# Editing an antibody Fv against an Acinetobacter Sel1 repeat protein

The site on this Sel1 repeat family protein from Acinetobacter posed a mixed chemical problem. Its helices presented aromatic and aliphatic side chains among charged ones, so a binder had to cover nonpolar surface while leaving the neighboring charges paired or solvated. All structures and outcomes below were computed by a structure prediction model, not measured, and real binding may differ.

Target sequence: MDKQRVFFCGNYLIEKREKSQIKKNAKAGDVKSMLDLARYYYANKKIKKTIKYADLAALRQGSYTQYEVGIFYFQLEIHYKAVFWLTIAAKNGDLDAIEDIKSIYNINLNFSNNFKDAA

Starting Fv: VH: QVQLQQSGAELARPGASVKLSCKASGYTFTDYPMQWLKQRPGQGLEWIGAIDPDDGSTKFTQKFKDKATLTADKSSTTAYMQLSSLASEDSAVYYCARPSRFWLNYRYWGQGTTLTVSS VL: QAVVTQESALTTSPGETVTLTCRSSTGAITTSNYANWVQEKPDHLFTGLIGGTSRRSPGVPARFSGSLIGDKAALIITGAQTEDEAIYFCALLYNDVWVFGGGTKLTVL

Residues were numbered sequentially along each chain, and binder residues are marked heavy or light. Each trial was made on the running best, initially the starting Fv, and compared with it.

## Trial 1: heavy p.Phe102Trp

Heavy Phe102, in CDR-H3, lay against target Leu35, Arg39 and Phe72. Replacing it with tryptophan improved predicted binding, and the variant became the running best. The indole kept these neighbors, reached target Glu68 and donated a hydrogen bond to its backbone. This fuller engagement probably outweighed the loss of salt bridges from CDR-H2 to target Lys32.

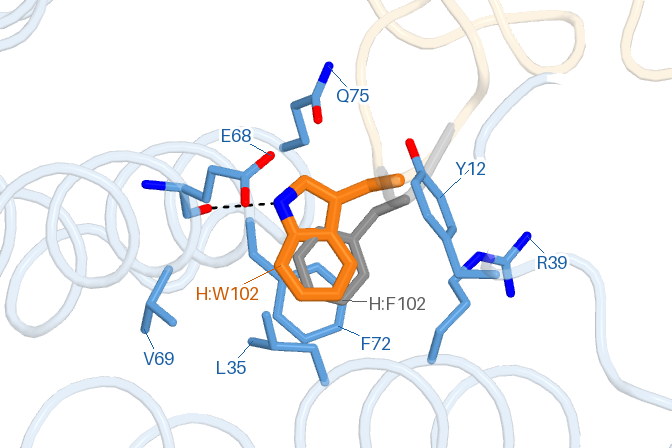
Heavy p.Phe102Trp, with the old side chain gray, the new one orange and target residues, including Leu35, Arg39, Glu68 and Phe72, blue. Dashes in these pictures mark polar contacts in a single prediction; the text goes by what most predictions agree on, which may be fewer bonds.

## Trial 2: heavy p.Thr30Asn and p.Leu104Arg

Heavy Thr30 (CDR-H1) had no lasting target contact, while heavy Leu104 (CDR-H3) rested on the target loop at Cys9 and Gly10. The variant was far less likely to bind, by the model, and was discarded. It could not be placed reliably on the target. A long, charged side chain may have suited the loop poorly, but neither edit was tested alone.

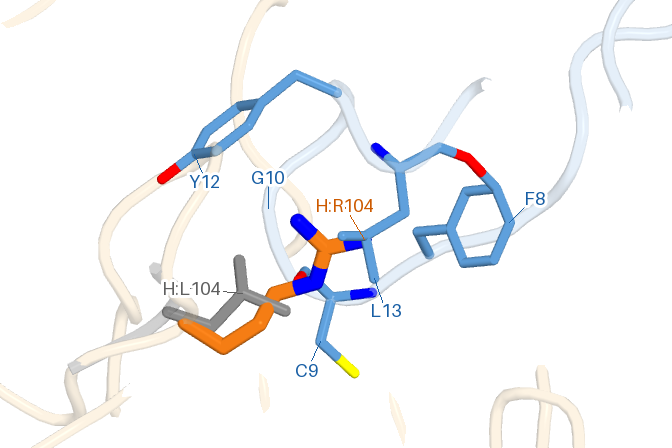
Heavy p.Leu104Arg, superimposed on the earlier pose, near target Phe8, Cys9 and Gly10.

## Trial 3: heavy p.Ser100Asn and p.Tyr108Phe

In CDR-H3, heavy Ser100 made no consistent contact, and heavy Tyr108 only grazed target Tyr64 and Tyr67. Predicted binding was sharply reduced, so the running best stood. No dependable binding geometry emerged, and the sparse original contacts did not explain so large an effect.

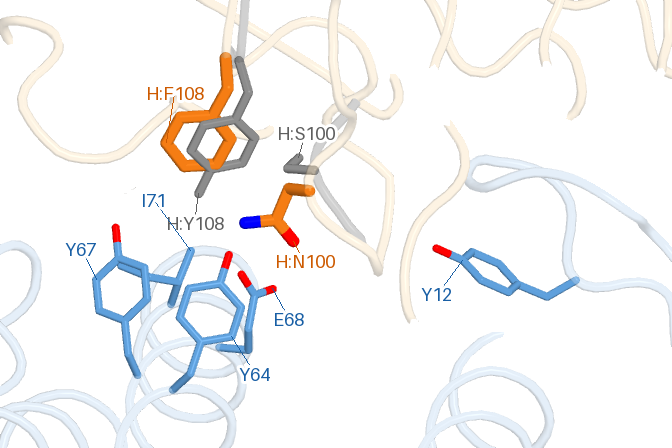
Heavy p.Ser100Asn and p.Tyr108Phe with target Tyr64, Tyr67 and Glu68.

## Trial 4: heavy p.Trp103Phe and light p.Arg55Lys

Heavy Trp103 (CDR-H3) contacted target Arg39, Tyr42, Phe72, Gln75 and Leu76. Light Arg55 (CDR-L2) hydrogen-bonded to target Tyr42 and the Gln75 backbone. The modelled interface improved, and both edits were carried forward.

The phenylalanine kept all the tryptophan's partners except target Arg39, and the lysine held target Gln75 but released Tyr42. Elsewhere, heavy Arg98 gained a salt bridge to target Glu68. Smaller side chains may have fitted this shared patch more easily, although neither edit could be credited separately.

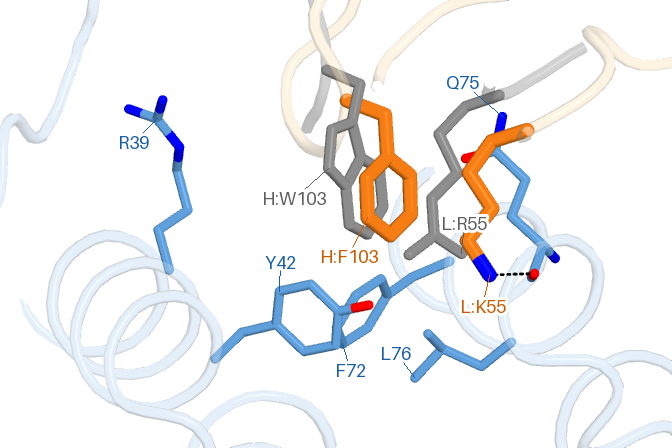
Heavy p.Trp103Phe and light p.Arg55Lys with target Tyr42, Phe72, Gln75 and Leu76.

## Trial 5: light p.Lys55Tyr and p.Arg56Phe

Both CDR-L2 residues hydrogen-bonded to target Gln75, light Arg56 through its own backbone. Making them aromatic was computed to be strongly unfavorable, and neither edit was kept. Light Phe56 retained its backbone bond and added packing against target Phe74, whereas light Tyr55 touched Gln75 without bonding to it. Heavy Arg101 also moved its salt bridge from target Glu68 to Asp36. The extra packing apparently could not offset the disturbed polar contacts.

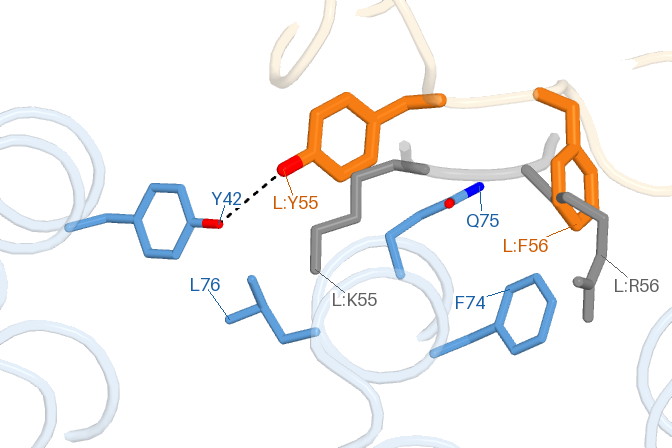
Light p.Lys55Tyr and p.Arg56Phe with target Tyr42, Phe74 and Gln75.

## Trial 6: heavy p.Trp102Lys and light p.Asp96Asn

Heavy Trp102 sat among target Leu35, Ala38, Arg39, Glu68, Val69 and Phe72. Light Asp96 (CDR-L3) paired with target Arg5 and touched Phe7. The edits were predicted to destabilize the complex severely and were dropped. The model found no trustworthy pose. Plausible causes were a charge entering a largely nonpolar pocket and the removal of the light-chain salt bridge.

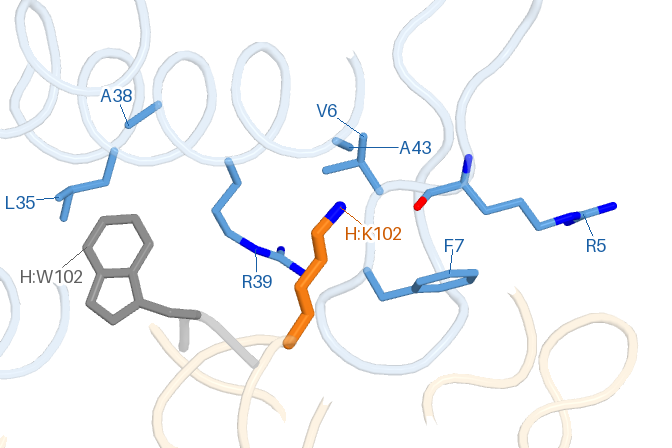
Heavy p.Trp102Lys, superimposed on the earlier pose, near target Leu35, Ala38 and Arg39.

## Trial 7: heavy p.Gln35Glu and p.Trp102Gly

Heavy Gln35 (CDR-H1) had no regular target partner, whereas heavy Trp102 filled the pocket between target Leu35 and Phe72. Predicted binding was greatly reduced, leaving the running best in place. The variant's position on the target was uncertain. Glycine would presumably have emptied the pocket and loosened CDR-H3, though the added acid may also have contributed.

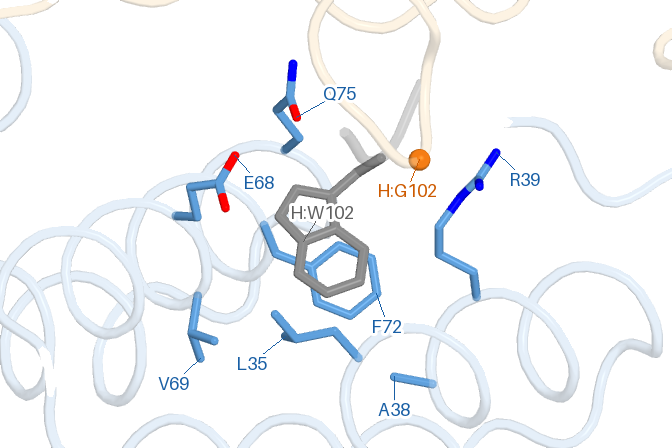
Heavy p.Trp102Gly, superimposed on the earlier pose, near target Leu35, Arg39, Glu68 and Phe72.

## Trial 8: light p.Tyr34Phe and p.Leu93Arg

Neither light Tyr34 (CDR-L1) nor light Leu93 (CDR-L3) engaged the target steadily in the running best. Predicted binding was essentially unchanged, and the edits were not adopted. The phenylalanine brushed target Arg39 and the arginine lay against target Cys9, contacts that seemed too peripheral to matter.

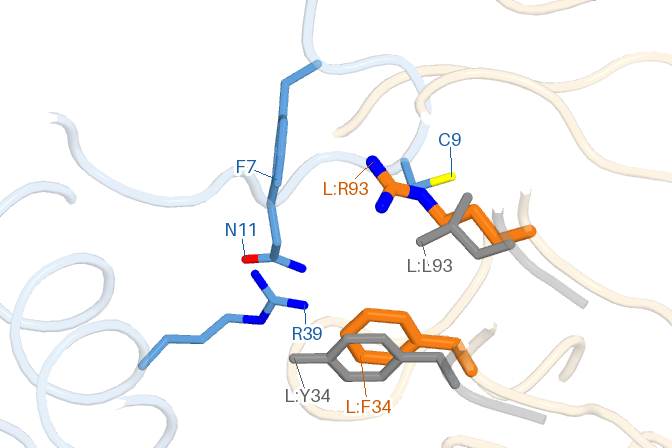
Light p.Leu93Arg and p.Tyr34Phe with target Phe7, Cys9, Asn11 and Arg39.

## Trial 9: heavy p.Ser100Leu and p.Trp102Phe

Heavy Ser100 still lacked a partner, while heavy Trp102 occupied its pocket and bonded to the backbone of target Glu68. The pair was predicted to stabilize the complex and entered the running best.

Heavy Leu100 now packed against target Glu68, and the restored heavy Phe102 met Leu35, Arg39 and Phe72. Heavy Asp52 and Asp54 regained salt bridges to target Lys32, and heavy Thr28 bonded to target Gln61, although heavy Arg101 lost its bridge to Glu68. Since tryptophan had been favored in trial 1, the leucine may have supplied the gain or changed which ring fitted best. It was not tested alone.

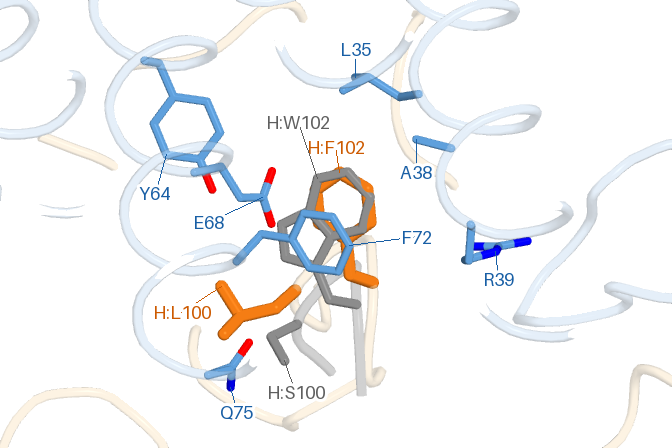
Heavy p.Trp102Phe and p.Ser100Leu with target Leu35, Arg39, Glu68 and Phe72.

## Trial 10: heavy p.Arg107Ala and light p.Lys55His

Heavy Arg107 (CDR-H3) hydrogen-bonded to target Tyr67 and formed a salt bridge with Asp100, while light Lys55 bonded to the backbone of target Gln75. The modelled interface deteriorated, and the variant was set aside. Histidine preserved the lysine's contacts but alanine kept none of the arginine's, making the heavy-chain edit the likelier cause.

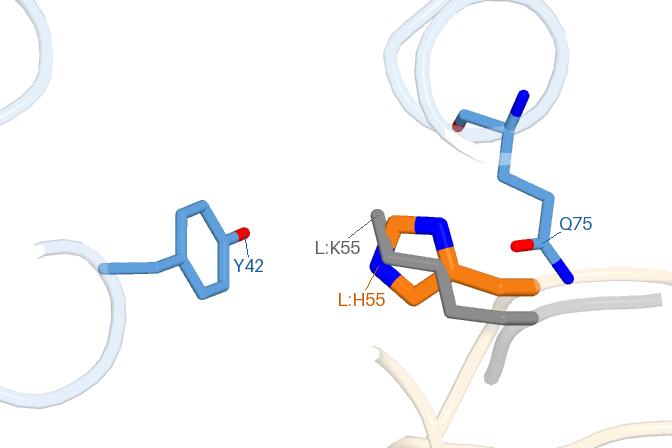
Light p.Lys55His with target Tyr42 and Gln75.

## Trial 11: heavy p.Asp31Phe and light p.Leu93Pro

Heavy Asp31 (CDR-H1) skimmed target Lys32 and Gln61, and light Leu93 by now rested on target Gly10. By the model, the variant was about as likely to bind as the running best, which was retained. The new ring contacted target Val31, Lys32, Leu35 and Gln61, while the proline scarcely reached target Cys9. Either gain and loss cancelled, or neither counted for much.

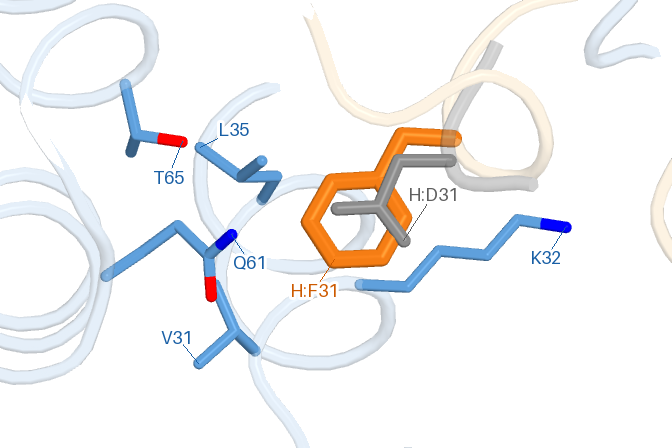
Heavy p.Asp31Phe with target Val31, Lys32, Leu35 and Gln61.

## Trial 12: heavy p.Ser57Val and p.Phe103Trp

Heavy Ser57 (CDR-H2) made glancing contact with target Phe8, and heavy Phe103 nestled among target Tyr42, Phe72, Gln75 and Leu76. The combination was computed to be highly unfavorable and was rejected. The valine found no stable partner, the tryptophan lost Leu76, and salt bridges from heavy Asp52 to target Lys32 and heavy Arg101 to target Asp36 disappeared. The bulkier ring may have shifted the binder's seating.

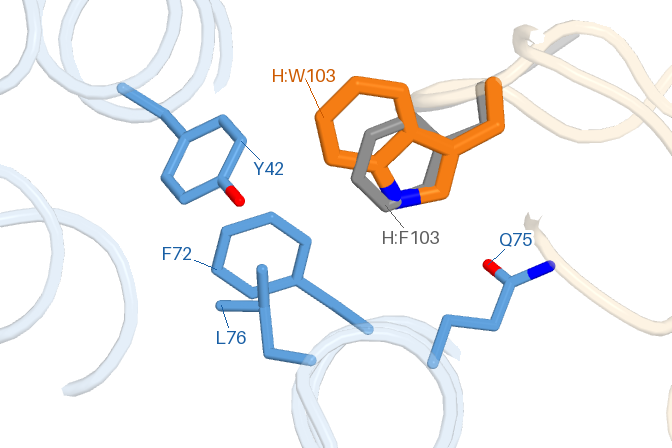
Heavy p.Phe103Trp with target Tyr42, Phe72, Gln75 and Leu76.

## Trial 13: heavy p.Ser57Thr and p.Phe103Gly

The same positions were edited again, heavy Ser57 beside target Phe8 and heavy Phe103 in the patch around target Tyr42 and Phe72. Predicted binding was reduced, and the running best was kept. Threonine behaved much like serine, but glycine left only a faint contact with target Gln75. Lost aromatic packing was the probable cost, despite a new hydrogen bond from light Tyr34 to target Arg39.

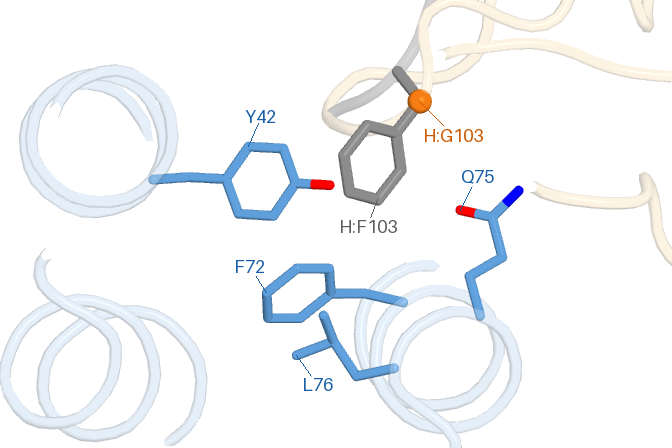
Heavy p.Phe103Gly with target Tyr42, Phe72, Gln75 and Leu76.

## Trial 14: heavy p.Phe103Trp and light p.Asp96Asn

Heavy Phe103 spanned the patch from target Tyr42 to Leu76, and light Asp96 lay against target Phe8. The modelled interface deteriorated markedly, so both edits were dropped. Tryptophan again missed Leu76, the asparagine moved to target Phe7, and heavy Ala50 and Asp52 let go of Phe8. Together with trial 12, this implicated the tryptophan, although light p.Asp96Asn had also accompanied a large loss in trial 6.

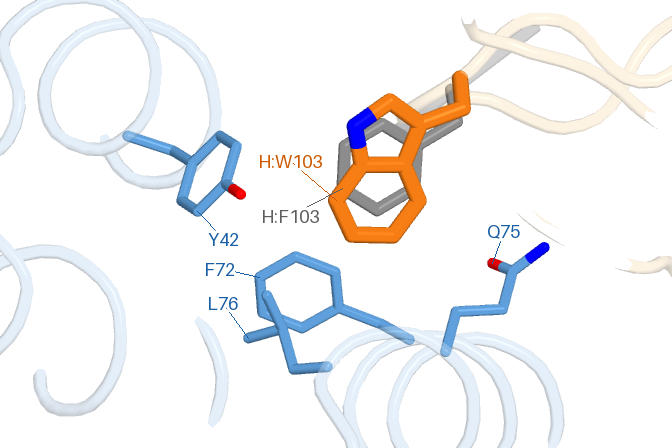
Heavy p.Phe103Trp beside target Tyr42, Phe72, Gln75 and Leu76.

## Trial 15: heavy p.Asp54Gly and light p.Asp96Glu

Heavy Asp54 (CDR-H2) formed a salt bridge with target Lys32, and light Asp96 touched target Phe8. The edits were computed to be roughly neutral and were not carried forward. Glycine gave up the bridge, and glutamate only brushed target Gln4, Arg5, Cys9 and Asn11. The bridge was perhaps dispensable because heavy Asp52 also paired with Lys32.

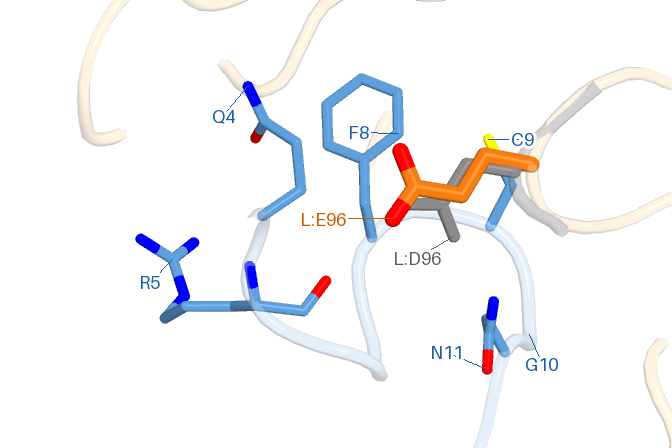
Light p.Asp96Glu with target Gln4, Arg5, Phe8, Cys9 and Asn11.

## Trial 16: heavy p.Asn105Ser

Heavy Asn105 (CDR-H3) hydrogen-bonded to target Gln75. With serine there, the Fv was less likely to bind, by the model, and asparagine was retained. The shorter side chain made no persistent contact, suggesting that the amide's reach to Gln75 mattered.

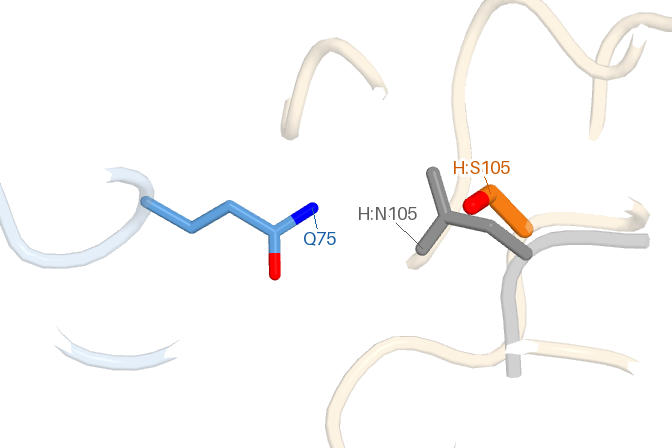
Heavy p.Asn105Ser with target Gln75.

## Heavy p.Ser100Leu, heavy p.Trp103Phe and light p.Arg55Lys together

The best design overall came from trial 9 and carried these three edits, heavy position 102 having returned to phenylalanine. Its predicted binding was greatly improved over the start, and its interface was modelled with confidence.

Final Fv: VH: QVQLQQSGAELARPGASVKLSCKASGYTFTDYPMQWLKQRPGQGLEWIGAIDPDDGSTKFTQKFKDKATLTADKSSTTAYMQLSSLASEDSAVYYCARPLRFFLNYRYWGQGTTLTVSS VL: QAVVTQESALTTSPGETVTLTCRSSTGAITTSNYANWVQEKPDHLFTGLIGGTSKRSPGVPARFSGSLIGDKAALIITGAQTEDEAIYFCALLYNDVWVFGGGTKLTVL

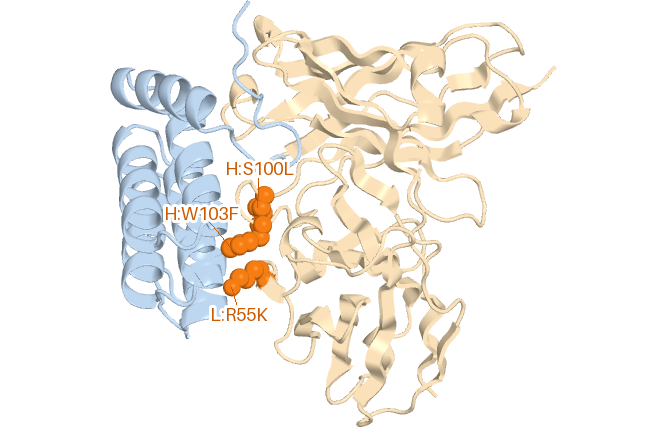
The whole final complex, with the target pale blue, the binder pale orange and side chains that differ from the start as orange spheres.

The predictions favored an interface centered on CDR-H3, with two aromatic rings against target Phe72. Heavy position 102 accepted phenylalanine or tryptophan, the former alongside leucine at heavy 100 in the best design. Heavy 103 appeared to prefer phenylalanine. Polar contacts surrounded this core: heavy Asn105 and a hydrogen-bond donor such as light Lys55 engaged target Gln75, while heavy Arg107 paired with target Asp100. Heavy Arg98 and Arg101 met target Glu68 and Asp36 but were never edited.

The predictions disfavored lysine or glycine at heavy 102, tryptophan or glycine at heavy 103, arginine at heavy 104, shorter side chains at heavy 105 and 107, heavy Asn100 combined with Phe108, and paired aromatics at light 55 and 56. Except at heavy 105, these warnings rested on double edits. Changes at heavy 31 and 54 and light 34 and 93 had little net effect, even when they added contacts.